The target is a YlxR domain-containing protein from Campylobacterota.

Target sequence: MAKIINKPTRMCVVCRERSNQLSLLRLQCREGVLESHCGVGRSFYLCFNCIEHKKTPGLLARQCKSNALEMLKNRLKEIVVNDG

Starting antibody Fv, with heavy (HC) and light (LC) chains each numbered sequentially: VH: QVQLLESGGKLVKPGGSLRLSCAASGFTISDYGMIWIRQAPGKGLEWISYIAAGIGAAIYADSLMGRFTISRDNAKNSLYLQMNSLRTEDTAVYYCARKDLELDDDNRIKVSIAHWGQGTLVTVSS VL: DIVMTQSPLSLPVTPGEPASISCRSSQSVQGSRGTRYLEWYLQKPGQSPQLLIYLGSERASGVPDRFSGSGSGTDFTLKISRVEAEDAGVYYCMQIFQPPLTFGGGTKVEIK

The predicted pose of the binder on its target:
């Protein structure tokens, strides 16, 4: 019997590739703070290769409506360590 | 011209610690993802660790069991690998490498690992 | 983890003849927009690996056009149209689609 897992396909906000949601870093912003998605609220996604891309901090700032670029970078670093 | 030079490999007893260095020249190390890869004598290539450009997020192979730490020193333009609780199976030539990542005009990823150091030998033996 | 399987393990070749090396991944290393996250390396005796092919088919700087990469999804091939003596060494495929980054087991090319 084949096991079919119908996980949603989501798009990396940087490179626009669609992948299974489980292969992407799932993120959210709460009051200007970048977080790993907690199951509630709007999420966006980032693939492995785009974590380091120079456009990524600016996209995080846009997603979080925040100009605290260094804080957003530090939060992404923490999320990658914890979720990896 | 891009150059990477590893150093610090030597003979260490099991349970010991060792820090490897990778000196970068011809580019700013924090602008690129950096990678450690090892090769045991007569064996294939094994990825060990990665540190992201810019933010410096680190990812490790699970087989390391938290014993190794990748880091960089931007003032010295250098990459490091701190190795603790060394075991005989850690005996290998250790390479550092630079990850090149760009987006083309359509935001498609162009990625490669084209720049490798010459390696440094770590021997873990009683 | 994405397992990379190469064949053959050993490939004796006569100079001037073609050679072909296969790499198969346990899951696709190709993105939804077509990008192939597959690289090929040559490691000559006593040297560090050198990049030959990236993105499945792009030749790295300075690599002769006798080297070509092809394939998609899970099945990739490196071809050498006319093997030369300096092509001897161990060839590795590697995926850079997702961590952990993984290499094939290697193919040793020997000149007969």
């Amino acid at each position: 019997m084949a096991k079919i897992i119908n996980k949603p396909t989501r798009m990396c906000v940087v490179c626009r590739e669609r992948s299974n949601q489980l292969s992407l870093l799932r993120l959210q912003c709460r009051e200007g703070v970048l977080e790993s998605h907690c199951g509630v609220g709007r999420s966006f996604y980032l693939c492995f290769n785009c974590i380091e891309h120079k456009k990524t901090p600016g996209l995080l700032a846009r997603q979080c409506k925040s100009n605290a670029l260094e804080m957003l970078k530090n939060r992404l670093k923490e999320i990658v360590v914890n979720d990896g | 011209q891009v150059q990477l030079l590893e150093s610090g490999g030597k003979l260490v007893k099991p349970g010991g610690s060792l820090r490897l260095s990778c000196a970068a020249s011809g580019f700013t190390i924090s602008d690129y993802g950096m990678i450690w890869i090892r090769q045991a004598p007569g064996k294939g290539l094994e990825w060990i660790s990665y540190i992201a450009a810019g933010i410096g997020a680190a990812i490790y192979a699970d087989s390391l069991m938290g014993r190794f730490t990748i880091s960089r020193d931007n003032a010295k333009n250098s990459l490091y690998l701190q190795m603790n609780s060394l075991r005989t199976e850690d005996t290998a030539v250790y390479y550092c490498a630079r990850k090149d990542l760009e987006l083309d005009d359509d935001n498609r990823i162009k990625v490669s690992i084209a720049h490798w150091g010459q390696g440094t030998l770590v021997t873990v033996s009683s | 983890d994405i397992v990379m399987t190469q064949s053959p393990l050993s490939l004796p070749v006569t100079p001037g003849e073609p050679a072909s090396i296969s790499c198969r991944s346990s899951q696709s290393v190709q993105g939804s927009r077509g990008t192939r996250y597959l690289e090929w390396y040559l490691q000559k005796p006593g040297q560090s690996p050198q990049l030959l092919i990236y993105l499945g088919s792009e030749r790295a700087s300075g690599v002769p056009d006798r080297f070509s990469g092809s394939g998609s999804g899970t099945d990739f091939t490196l071809k050498i149209s006319r093997v030369e003596a300096e092509d001897a060494g161990v060839y590795y495929c590697m995926q850079i689609f997702q961590p952990p980054l993984t290499f094939g087991g290697g193919t040793k090319v020997e000149i007969k």

All structures and binding effects here are computed predictions, not experimental findings.

Once HC A53K is introduced, the predicted interaction with the target weakens. Ala53 packs against the target's Glu52; lysine keeps that contact and adds a backbone hydrogen bond, but forms no salt bridge. Its length and charge probably go unrewarded.

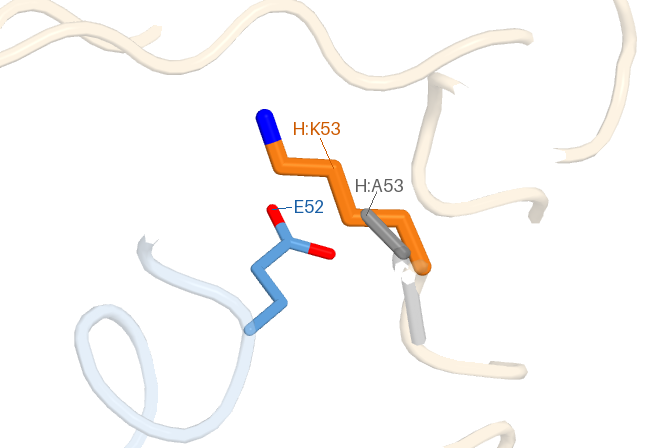
HC A53K beside target Glu52, with the old side chain gray, the new one orange and target residues blue. These views use one predicted model apiece and draw its polar contacts as dashes; a bond that most other predictions lack is treated as absent in the text.

Predicted binding by the HC A53G + N107P variant resembles that of the template, still the starting design. Gly53 all but leaves the target's Glu52, while Pro107 trades a hydrogen bond to target Lys55 for packing on Cys15 and Arg16. Losses and gains may cancel, and neither mutation is kept.

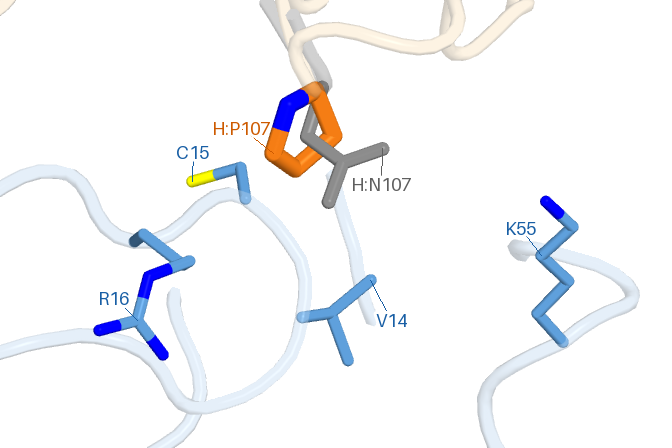
HC N107P with target Val14, Cys15, Arg16 and Lys55.

The HC G56K + V111N change seems to hurt badly in the model. Lys56 packs on the target's Lys77 and Asn111 hydrogen-bonds to its Asn49, both previously just grazed, but HC Ile59 loses target Val80. Pairing two lysines, or giving up glycine's flexibility, could be costly.

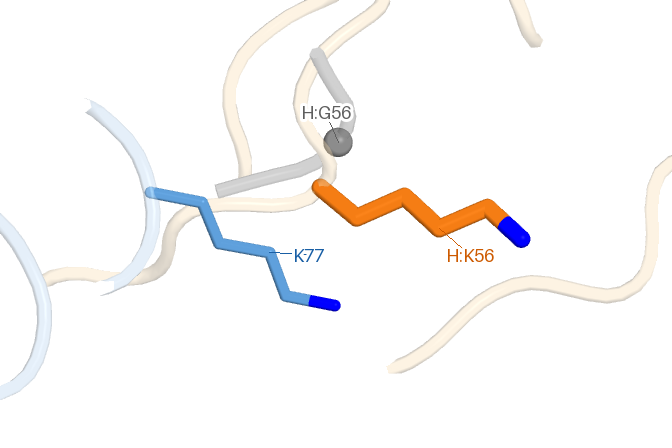
HC G56K with target Lys77.

With LC G31N + S32E, the modelled interaction weakens. Asn31 gains a hydrogen bond to the target's Glu17, and Glu32 adds a salt bridge to Arg18, which serine already holds by the backbone. However, LC Arg33 and Tyr37 lose their packing on target Arg16 and Glu17, suggesting that the new bonds disturb the loop's fit.

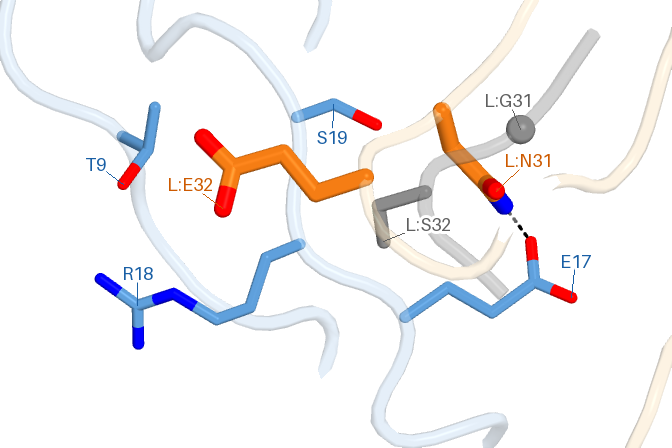
LC G31N + S32E with target Thr9, Glu17, Arg18 and Ser19.

Binding by HC K99R is predicted to trail the template's. Arginine preserves lysine's salt bridge to target Glu52 and hydrogen bond to Asn49, but packs on Phe48 and Asn49 instead of Glu52. LC Arg33 also ends up near the target's like-charged Arg16. The larger guanidinium group may simply fit less well.

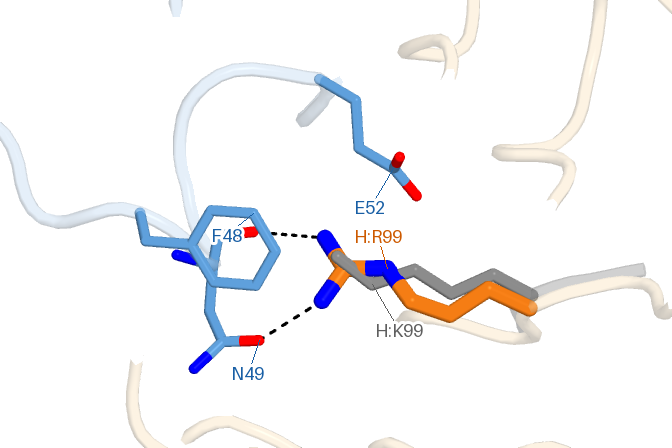
HC K99R with target Phe48, Asn49 and Glu52.

HC A53L + N107Y + LC R33K seems to hurt predicted binding severely. Leu53 stays on the target's Glu52, Tyr107 exchanges the Lys55 hydrogen bond for packing on Cys15, and Lys33 keeps its bond to the Cys15 backbone but loses Arg16. The Lys55 bond also goes in the neutral proline variant, so its loss alone is an unlikely explanation.

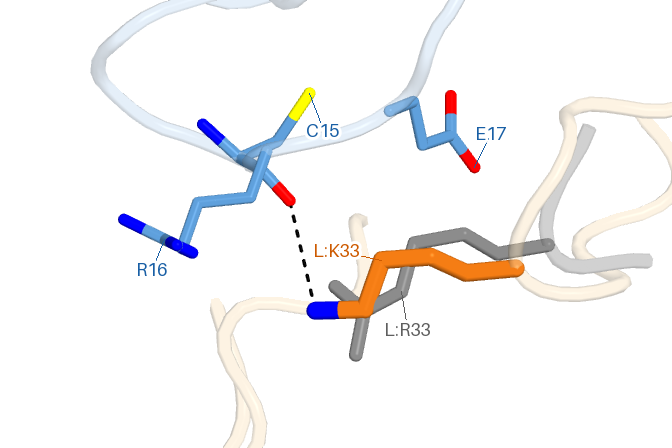
LC R33K with target Cys15, Arg16 and Glu17.

Introducing HC L101Q + LC G31A weakens the computed interaction. HC Leu101 lies against the target's Asn49 and His53, whereas glutamine offers only a hydrogen bond to the Asn49 backbone, plausibly a poor trade. LC Ala31 gains packing on target Glu17, but LC Arg33 slips off Arg16.

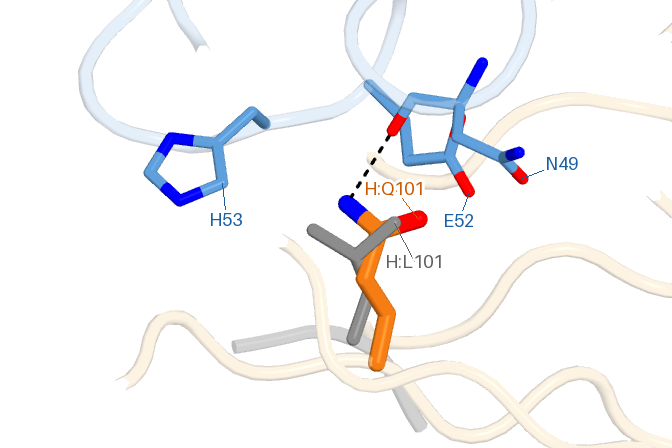
HC L101Q with target Asn49, Glu52 and His53.

The LC G31A + L101Y variant falls far behind the template in predicted binding. Ala31 again meets the target's Glu17, but Tyr101 abandons leucine's packing on Phe48 and merely brushes Asn49. Losing that hydrophobic contact is the likelier cause, though neither mutation is tested alone.

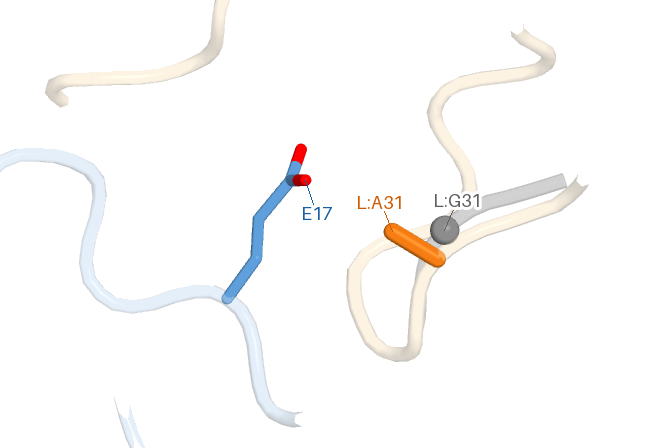
LC G31A with target Glu17.

HC A58T + A114P seems to help in the model, and becomes the template. Thr58 skims the target's Val80 as well as Val81, and position 114 has no steady target contact before or after. The contacts do not explain the gain; proline might stiffen the base of CDR-H3.

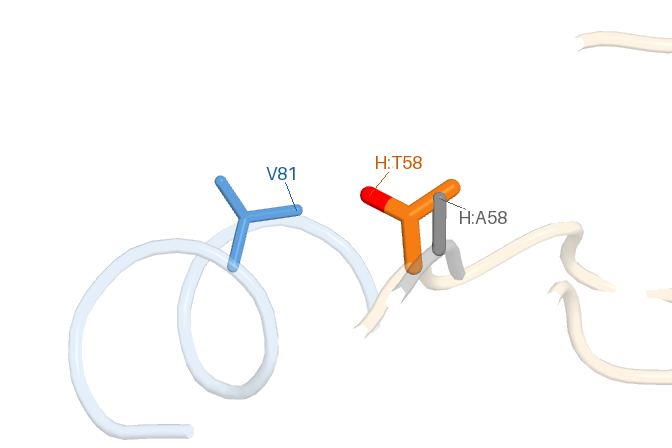
HC A58T with target Val81.

Once HC A52Q + I55L + LC Y37R is introduced, the predicted interaction weakens sharply. Gln52 extends its packing from target Glu52 to Ile51, and Leu55 retains isoleucine's contacts with Lys73, Leu76 and Lys77. Arg37, despite its complementary charge, loses both tyrosine's hydrogen bond and its packing on target Glu17, making it my main suspect.

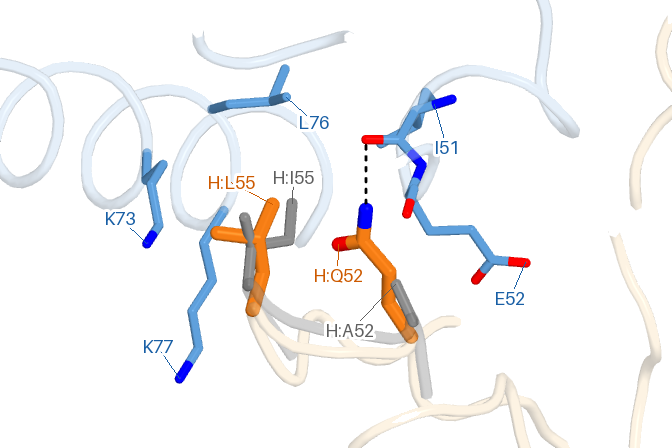
HC A52Q + I55L with target Ile51, Glu52, Lys73, Leu76 and Lys77.

Modelled binding by HC I109W + LC G31Y lags far behind the template's. Trp109 leaves the target's Cys15 and reaches His53, which HC Leu101 loses. Tyr31 packs on target Glu17 and Ser19, while LC Tyr37 loses its hydrogen bond to Glu17. Both rings appear to displace existing partners.

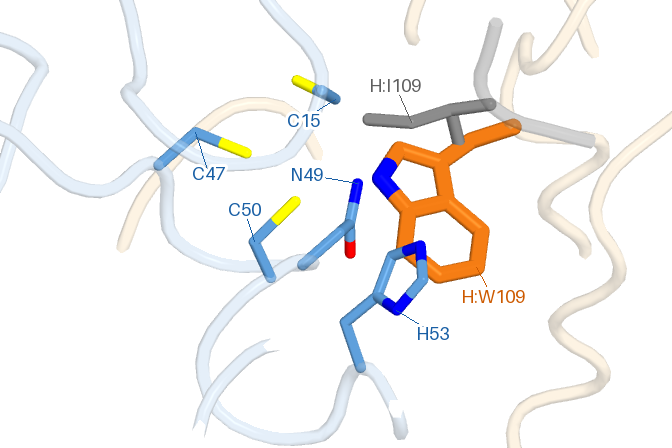
HC I109W with target Cys15, Cys47, Asn49, Cys50 and His53.

The HC G54D change is predicted to help, and joins the template. Glycine has no steady target contact, whereas aspartate packs against the target's Lys73 and forms a salt bridge with it. As this mutation comes alone, the gain belongs to it, most likely through that charge pair.

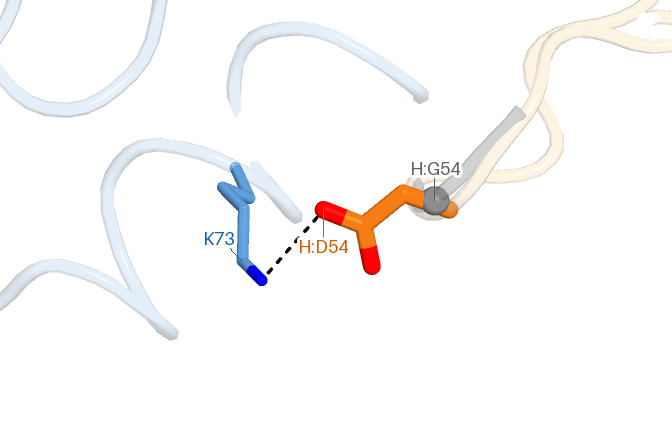
HC G54D with target Lys73.

With HC A52S + D54G + G56Y, the computed interaction becomes much weaker. Reverting Asp54 removes the bridge to target Lys73. Ser52 and Tyr56 gain packing on the target's Glu52 and Lys77, but HC Ala53 and Ala57 lose those same partners. Both replacements of Gly56 thus occur in large setbacks, hinting that the loop needs glycine there.

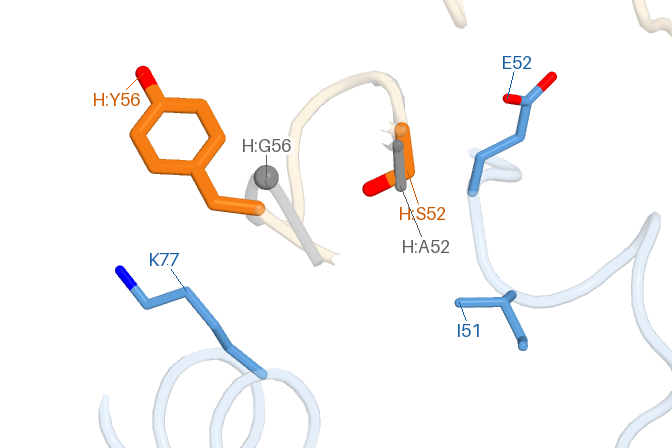
HC A52S + G56Y with target Ile51, Glu52 and Lys77.

Predicted binding by HC L103S + S112A + LC F97H surpasses the template's, and all three mutations are carried forward. Ser103 keeps leucine's packing on the target's His53 and adds a hydrogen bond. Position 112 still lacks steady target contact, and His97, like phenylalanine, only skirts target Glu17, Ser19, Phe48 and Asn49. Serine offers the clearest rationale, but this step does not isolate it.

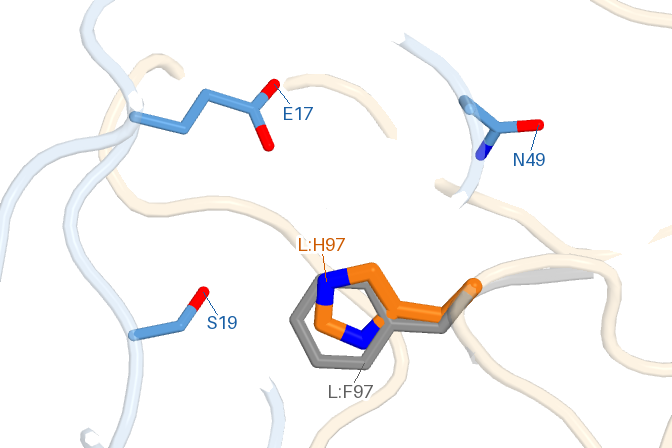
LC F97H with target Glu17, Ser19 and Asn49.

HC A57I + L101H seems to hurt predicted binding. Ile57 adds target Ile51 and Leu76 to alanine's contacts, yet HC Asp54 and Ile59 lose their packing on Lys73 and Val80, suggesting crowding. His101, like glutamine earlier, swaps packing on target Asn49 for a hydrogen bond to its backbone.

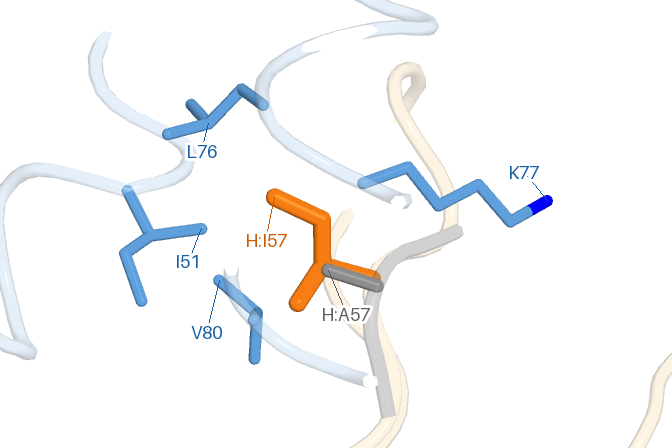
HC A57I with target Ile51, Leu76, Lys77 and Val80.

The best design carries HC G54D + A58T + L103S + S112A + A114P + LC F97H. It is predicted to bind far better than the start, with a confidently modelled interface.

Its sequence: VH: QVQLLESGGKLVKPGGSLRLSCAASGFTISDYGMIWIRQAPGKGLEWISYIAADIGATIYADSLMGRFTISRDNAKNSLYLQMNSLRTEDTAVYYCARKDLESDDDNRIKVAIPHWGQGTLVTVSS VL: DIVMTQSPLSLPVTPGEPASISCRSSQSVQGSRGTRYLEWYLQKPGQSPQLLIYLGSERASGVPDRFSGSGSGTDFTLKISRVEAEDAGVYYCMQIHQPPLTFGGGTKVEIK

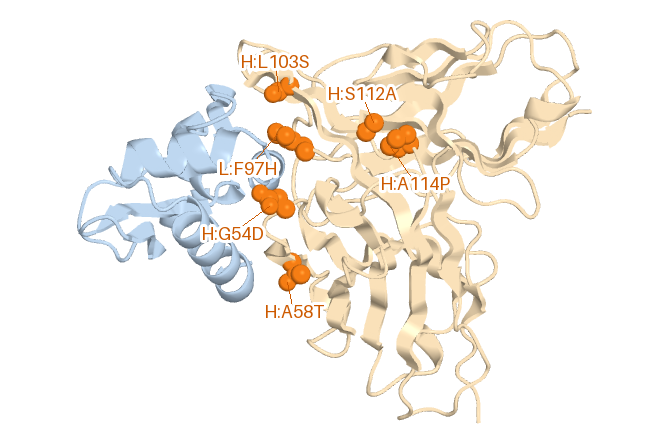
The final complex, with the target pale blue, the binder pale orange and side chains that differ from the start as orange spheres.

For this target, the predictions favor hydrophobic packing around Phe48, from HC Tyr50 and Ile59 and LC Pro99 and Leu101, with HC Ile55 and a small Ala57 against the Leu76 to Val80 stretch. They favor lysine at HC 99 for the target's Glu52 and Asn49, and aspartate at HC 54 for its Lys73. Aliphatic HC Leu101 and Ile109 cover the target's Asn49, His53, Cys15 and Cys50, and His53 appears to welcome a small hydroxyl at HC 103. LC Ser32 and Arg33 hold the target's backbone, while LC Thr35 and Tyr37 hydrogen-bond to Glu17.

The predictions argue against lysine for arginine's sake being swapped out at HC 99, larger residues at HC 53, 56, 57 and 109 or LC 31, and more polar replacements for either chain's Leu101, although most of that evidence comes from combined mutations. In these models, a new contact seldom pays when it dislodges a neighbor's.